Shaping a nanobody against a Bacillota thioesterase domain-containing protein

A phenylalanine offered its ring from a strand of the target, a thioesterase domain-containing protein from Bacillota. Around it lay a largely polar site, much of it helical. All structures and binding effects described here were computed, and none was measured.

Target sequence: MDKQRFINKVNTRCEYNKYNHIFATDIEPELAVVEAELRPESMNPLGMAHGGFVYSMCDIAAGVVIAQYADKFVTLSGNLHFMHPGKGKKLRCEARIIKRGRTVNVVDTCVFDDSGAVTAKGTFEIYIME

Starting nanobody: QVQLVESGGGLVQPGGSLRLSCAASGSISSNDGMGWYRQAPGEQRESVASMYSRVISNYADSVKGRFTISRDNAKNTVALQMNSLKPEDTAVYYCHALIKRRGKDYDYWGQGTQVTVSS

The two are predicted to dock like this:
């Protein structure tokens, strides 16, 4: 399956992702890139990217990198540290597999805004259900 | 059911421009991704550009900086502005949508429009 076909499939399958405008834009064997459009619906009351929205894009990105290897999986746990407010038209999350296991996989996430500033970082544990 | 209708193809000199348009009808939402593929004679169909939201899109490396995809959600149309055209851009261009229905993925294609770049 070529890269673009995989991207199209993961971007089509989940209504939550489409509703929130969170889409994969690139993949490599141990990397997924997910972009999220910043809209009024993405904002907290202070006009900054909602923390839950940023968490969602990171969780989705971790899932996309694992979706290359497994059909059924769930997030076991995840954490996210917010460094800076996300500003601009979109956010970009890089999700990298840092431990590849048969059952539990650890994925590192890093979020950038349009300026290239790091807005958030975190780690997700993905459980493959098989 | 989804129908995709392309327009805007034609003959153009190297360095020229064309704008392709695709009108979508049927059970497709503004949140469904749309894009363009192309196929030259004897080659496999390849992705050219895809658009997932107003600011989230992808391009083949060979067209970055020259082609721009855009979408009008009110009219349910997607367009491909092709600038600085080269002979290697000669192909049939297809509008495409991938839509999930009852757990399965379905590809919808337009009829294709010929783009020919020659001196």
């Amino acid at each position: 399956m070529d890269k673009q076909r995989f991207i199209n499939k993961v971007n089509t399958r989940c209504e939550y992702n489409k509703y929130n405008h969170i889409f994969a834009t690139d993949i490599e064997p141990e990397l997924a890139v997910v972009e999220a459009e910043l809209r009024p619906e993405s904002m907290n009351p202070l006009g900054m990217a909602h923390g839950g929205f940023v968490y969602s894009m990171c969780d989705i990105a971790a899932g996309v990198v694992i979706a290359q290897y497994a059909d059924k999986f769930v997030t076991l746990s995840g954490n996210l540290h917010f460094m800076h407010p996300g500003k601009g038209k979109k956010l970009r999350c890089e999700a990298r597999i840092i431990k590849r296991g048969r059952t539990v996989n650890v994925v590192d996430t890093c979020v950038f805004d349009d300026s290239g500033a790091v807005t958030a970082k975190g780690t997700f544990e993905i459980y493959i259900m098989e | 059911q989804v129908q995709l209708v392309e327009s805007g193809g034609g003959l153009v000199q190297p360095g020229g421009s064309l704008r392709l348009s695709c009108a979508a009808s049927g059970s497709i939402s503004s949140n469904d991704g749309m894009g363009w593929y192309r196929q030259a004679p004897g080659e496999q169909r390849e992705s050219v550009a895809s658009m997932y939201s107003r600011v989230i899109s992808n391009y083949a490396d060979s067209v970055k900086g020259r082609f721009t995809i855009s979408r009008d959600n009110a009219k349910n149309t997607v367009a491909l502005q092709m600038n600085s055209l080269k002979p290697e851009d000669t192909a049939v261009y297809y509008c495409h949508a991938l839509i999930k229905r009852r757990g399965k993925d379905y590809d919808y294609w337009g009829q294709g429009t010929q783009v020919t770049v020659s001196s």

Residues were numbered sequentially along each chain, without an antibody scheme. Every edit was made in the binder, on the best design so far.

Round 1 changed S to R at position 29 in CDR1, where the serine had no steady contact with the target. The result was expected to be a stronger binder and became the best design so far. The arginine formed a salt bridge with target E15, which probably outweighed its closeness to the like charge of target K18.

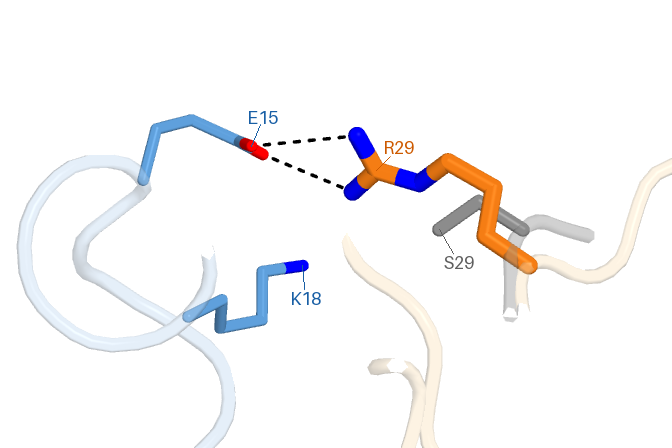
S to R at position 29 near target E15 and K18, with the old side chain gray, the new one orange and target residues blue. These views use one predicted model apiece and draw its polar contacts as dashes; the text goes by what most predictions agree on, which may be fewer bonds.

In round 2, R became K at position 54 in CDR2, where the arginine only grazed target E37. Predicted binding was essentially unchanged, and the arginine stayed. The lysine rested against E37, while binder V55 lost its packing against target K90. Keeping the positive charge may have made the swap tolerable.

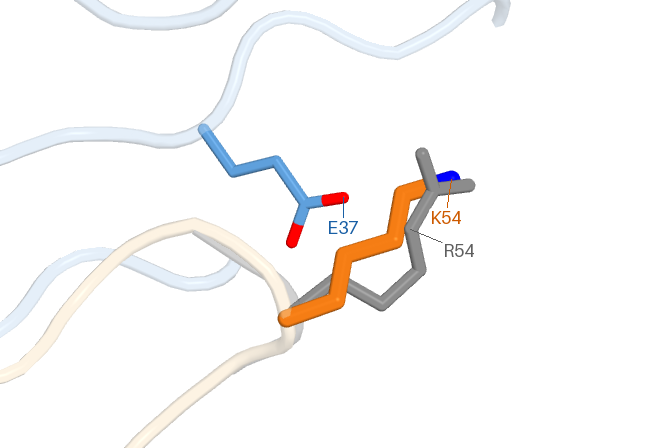
R to K at position 54 beside target E37.

Round 3 changed Y to W at position 52 in CDR2. The tyrosine hydrogen-bonded to target Q4 and N8 and lay against I7, N11 and F23. This variant was expected to be a weaker binder. Tryptophan touched target N8, N11, T12 and F23 but made neither hydrogen bond, suggesting that a larger ring could not make up for the lost hydroxyl.

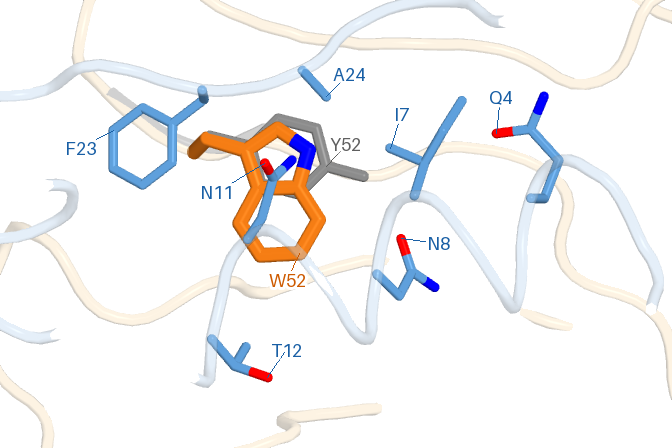
Y to W at position 52 among target Q4, N8, N11, T12 and F23.

Round 4 tried Y to P at position 52, replacing the same link to target Q4, N8 and F23. A far weaker binder was expected. No reliable bound arrangement emerged, so contacts could not explain the result, though proline lacks both the aromatic ring and the hydroxyl and might have distorted the loop.

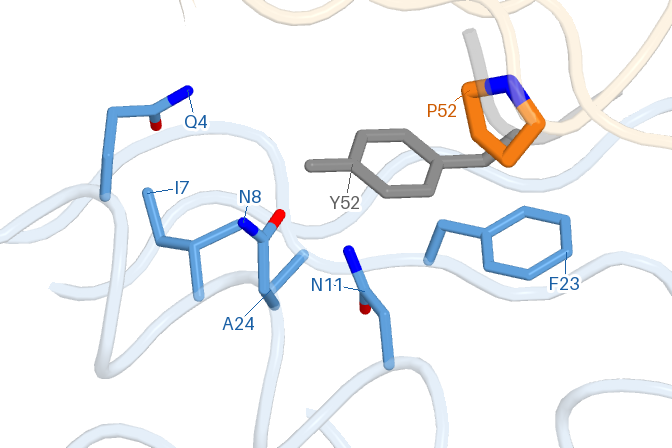
Y to P at position 52 with target Q4, I7, N8, N11 and F23.

Round 5 moved to CDR3 with K to N at position 100, where the lysine leaned on target R13. The design was expected to be a stronger binder, and the edit was carried forward alongside R29. Binder N100 packed against target T12 and R13 and made a backbone hydrogen bond to T12, while binder D105 gained a salt bridge with R13. Removing a positive charge beside that arginine plausibly favored the new pairing.

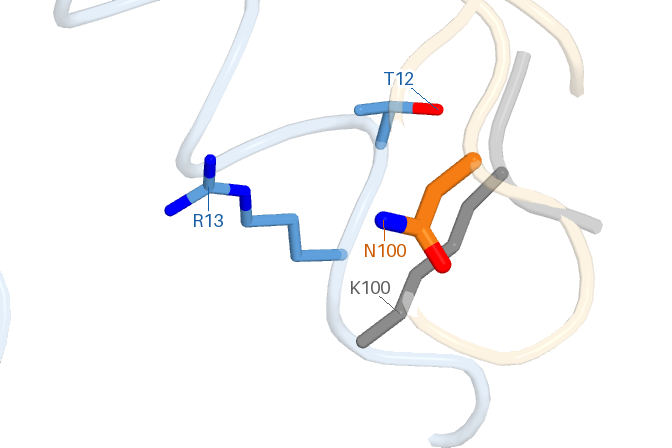
K to N at position 100 beside target T12 and R13.

In round 6, the edit was Y to L at position 52, whose tyrosine reached both the target helix and F23. This was expected to be a much weaker binder than the best design so far. Leucine kept only the contact with F23, and binder V55 lost its hold on target K90. Hydrophobicity alone seemed insufficient here.

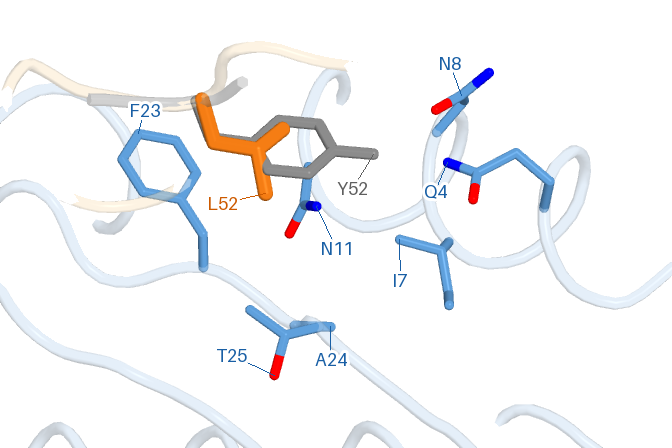
Y to L at position 52 with target Q4, I7, N8, N11 and F23.

Round 7 changed D to S at position 32 in CDR1, where the aspartate formed a salt bridge with target K18. The expectation was a weaker binder. Serine found no lasting partner, presumably because it was too short and lacked the charge to hold the lysine.

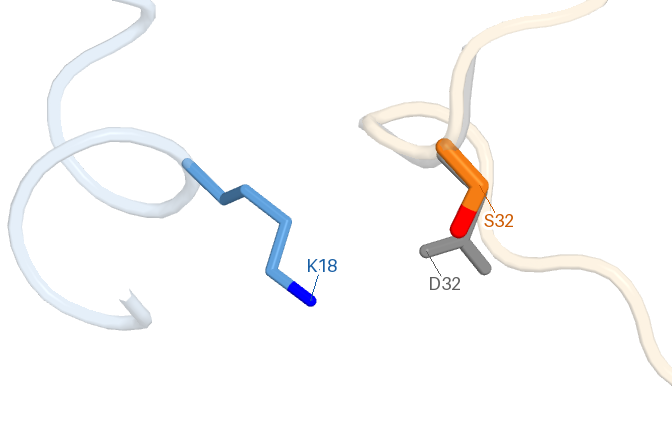
D to S at position 32 near target K18.

Round 8 tested L to F at position 98 in CDR3. The leucine sat against target N8, K9 and T12 and made a backbone hydrogen bond to T12. The variant was expected to be a weaker binder. Phenylalanine kept the packing and also reached target R5, but binder positions 98 and 100 both lost their backbone bonds to T12. The bulkier ring may have nudged the loop off the helix.

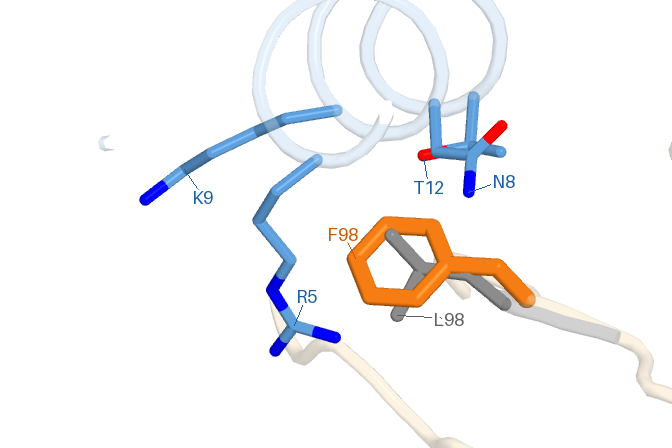
L to F at position 98 against target R5, N8, K9 and T12.

Round 9 changed S to D at position 50 in CDR2, where the serine hydrogen-bonded to target Q4. A far weaker binder was expected, and the complex could not be modelled with confidence. With no contacts to inspect, one could only suspect that a larger, charged group fitted poorly.

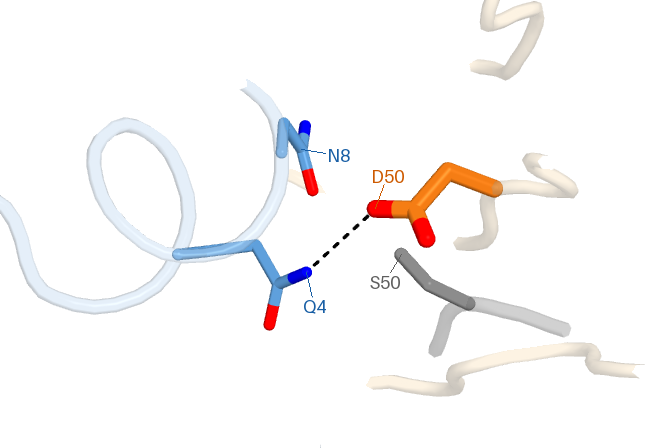
S to D at position 50 with target Q4 and N8.

Round 10 tried R to N at position 54. In the best design so far, this arginine now formed a salt bridge with target E37. The edited nanobody was expected to be a weaker binder. Asparagine scarcely reached E37, which, together with the tolerated lysine, pointed to a preference for a long, positive side chain.

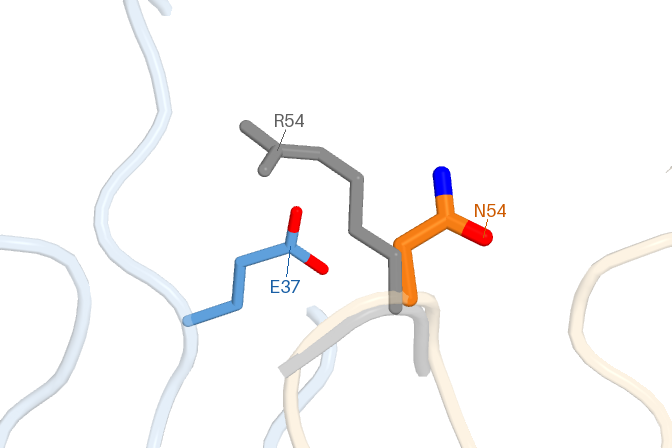
R to N at position 54 beside target E37.

In round 11, N became H at position 58 in CDR2. The asparagine hydrogen-bonded to target Q4 and to the backbone of T25, and also nestled against T25. This design was expected to be a much weaker binder. Histidine held Q4 but lost T25, the nanobody shifted on the target, and binder S50 lost its bond to Q4. The ring probably could not bridge both partners as the amide had.

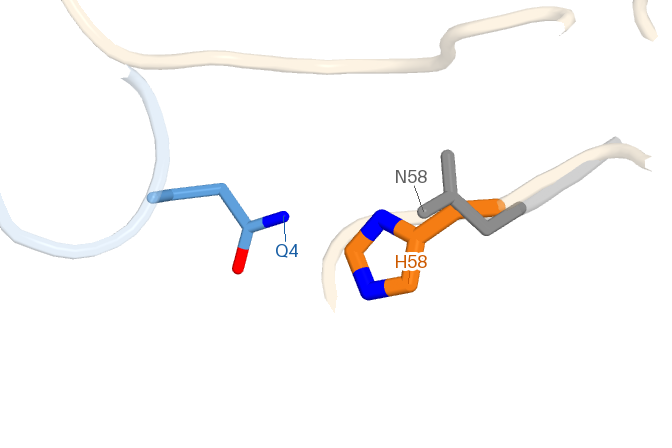
N to H at position 58 near target Q4, with the old binder laid onto the new pose.

Round 12 changed D to N at position 107 in CDR3, where the aspartate made a salt bridge with target R5. A weaker binder was the expected result. Asparagine made no stable contact, and since the two side chains are nearly the same size, the missing charge was the likely cause.

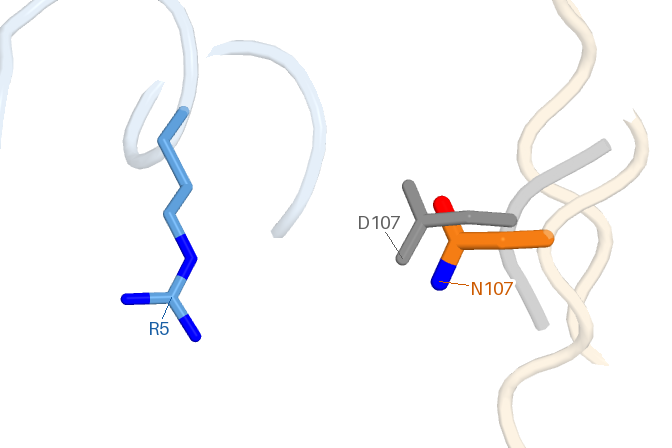
D to N at position 107 near target R5.

Round 13 returned to the serine that bonded to target Q4, with S to K at position 50. The product was expected to be a far weaker binder. Lysine lay against target N8 and made no bond to Q4. Both charges had now fared badly, suggesting that the position suited a small, neutral, polar residue.

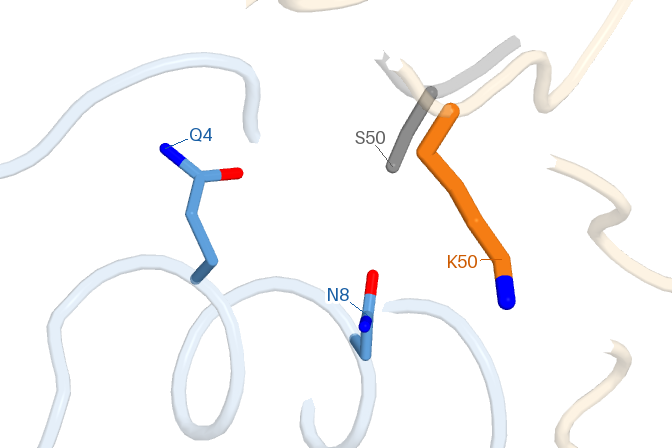
S to K at position 50 with target Q4 and N8.

Round 14 tested N to S at position 58, replacing the amide that spanned target Q4 and T25. It was expected to give a weaker binder. Serine only brushed those residues and was probably too short to bond to them, although it cost less than histidine had.

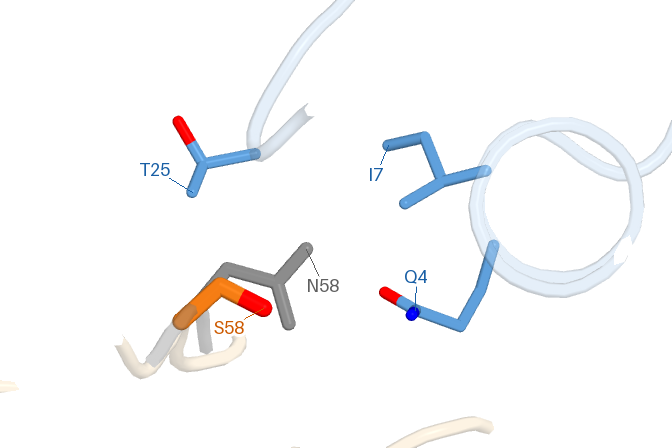
N to S at position 58 with target Q4, I7 and T25.

Round 15 changed I to K at position 56 in CDR2, where isoleucine covered the target strand residues F23, E35, A36 and E37. A much weaker binder was expected. Lysine kept only F23, the binding pose moved, and binder R29 lost its salt bridge with target E15. Despite the nearby glutamates, this patch apparently favored nonpolar packing over an opposite charge.

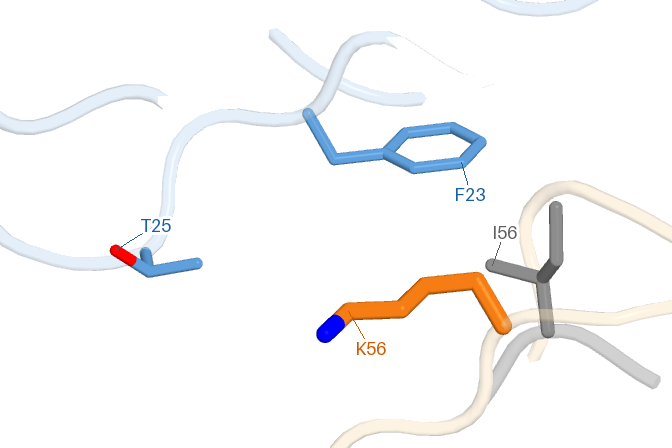
I to K at position 56 near target F23 and T25, with the old binder laid onto the new pose.

Round 16 tried Y to M at position 52, again replacing the residue that bonded to target Q4 and N8 and touched I7, N11 and F23. The variant was expected to be a weaker binder. Methionine retained only F23, and binder R54 lost its salt bridge with target E37. The missing tyrosine contacts probably mattered again, but the contacts did not clearly explain why methionine fared better than leucine.

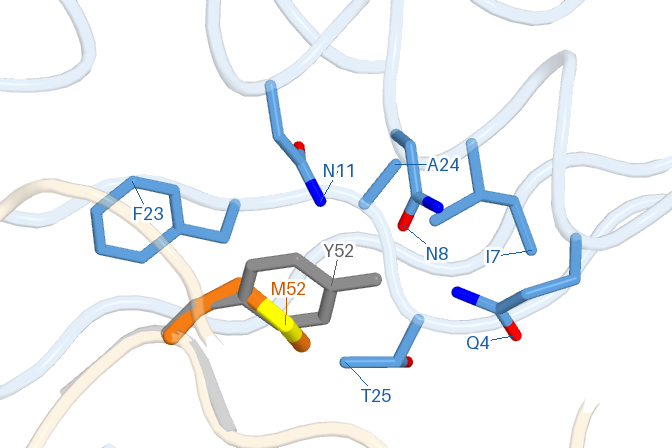
Y to M at position 52 with target Q4, I7, N8, N11 and F23.

The best design overall combined S to R at position 29 with K to N at position 100. It was expected to be a far stronger binder than the starting nanobody, and its interface was modelled with confidence.

Final sequence: QVQLVESGGGLVQPGGSLRLSCAASGSIRSNDGMGWYRQAPGEQRESVASMYSRVISNYADSVKGRFTISRDNAKNTVALQMNSLKPEDTAVYYCHALINRRGKDYDYWGQGTQVTVSS

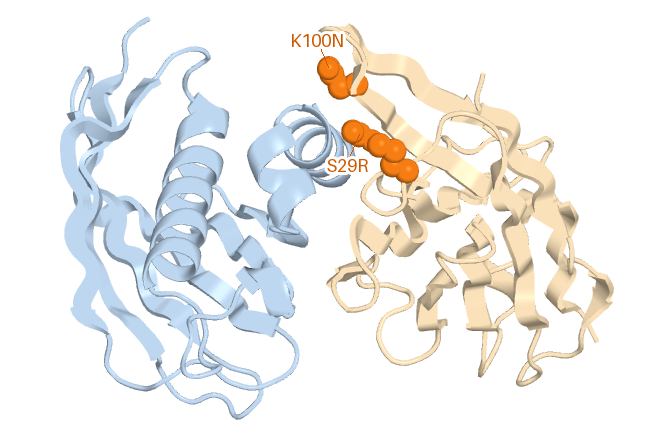
The whole final complex, with the target pale blue, the binder pale orange and the side chains that differ from the start as orange spheres.

The predictions favored an interface anchored by CDR2. They called for tyrosine at binder position 52 to join target Q4, N8 and F23, a small, neutral serine at 50 for Q4, asparagine at 58 to span Q4 and T25, and nonpolar isoleucine at 56 over the strands. In CDR3, they preferred leucine at 98 and asparagine at 100, with backbone bonds to target T12.

Around this core, they favored complementary charges: binder R29 with target E15, binder D32 with target K18, arginine or lysine at binder position 54 near target E37, and binder D105 and D107 with target R13 and R5, respectively. They argued against charge at binder position 50, lysine at 56, rings at 58 or 98, neutralizing 32, 54 or 107, and every replacement tried for Y52.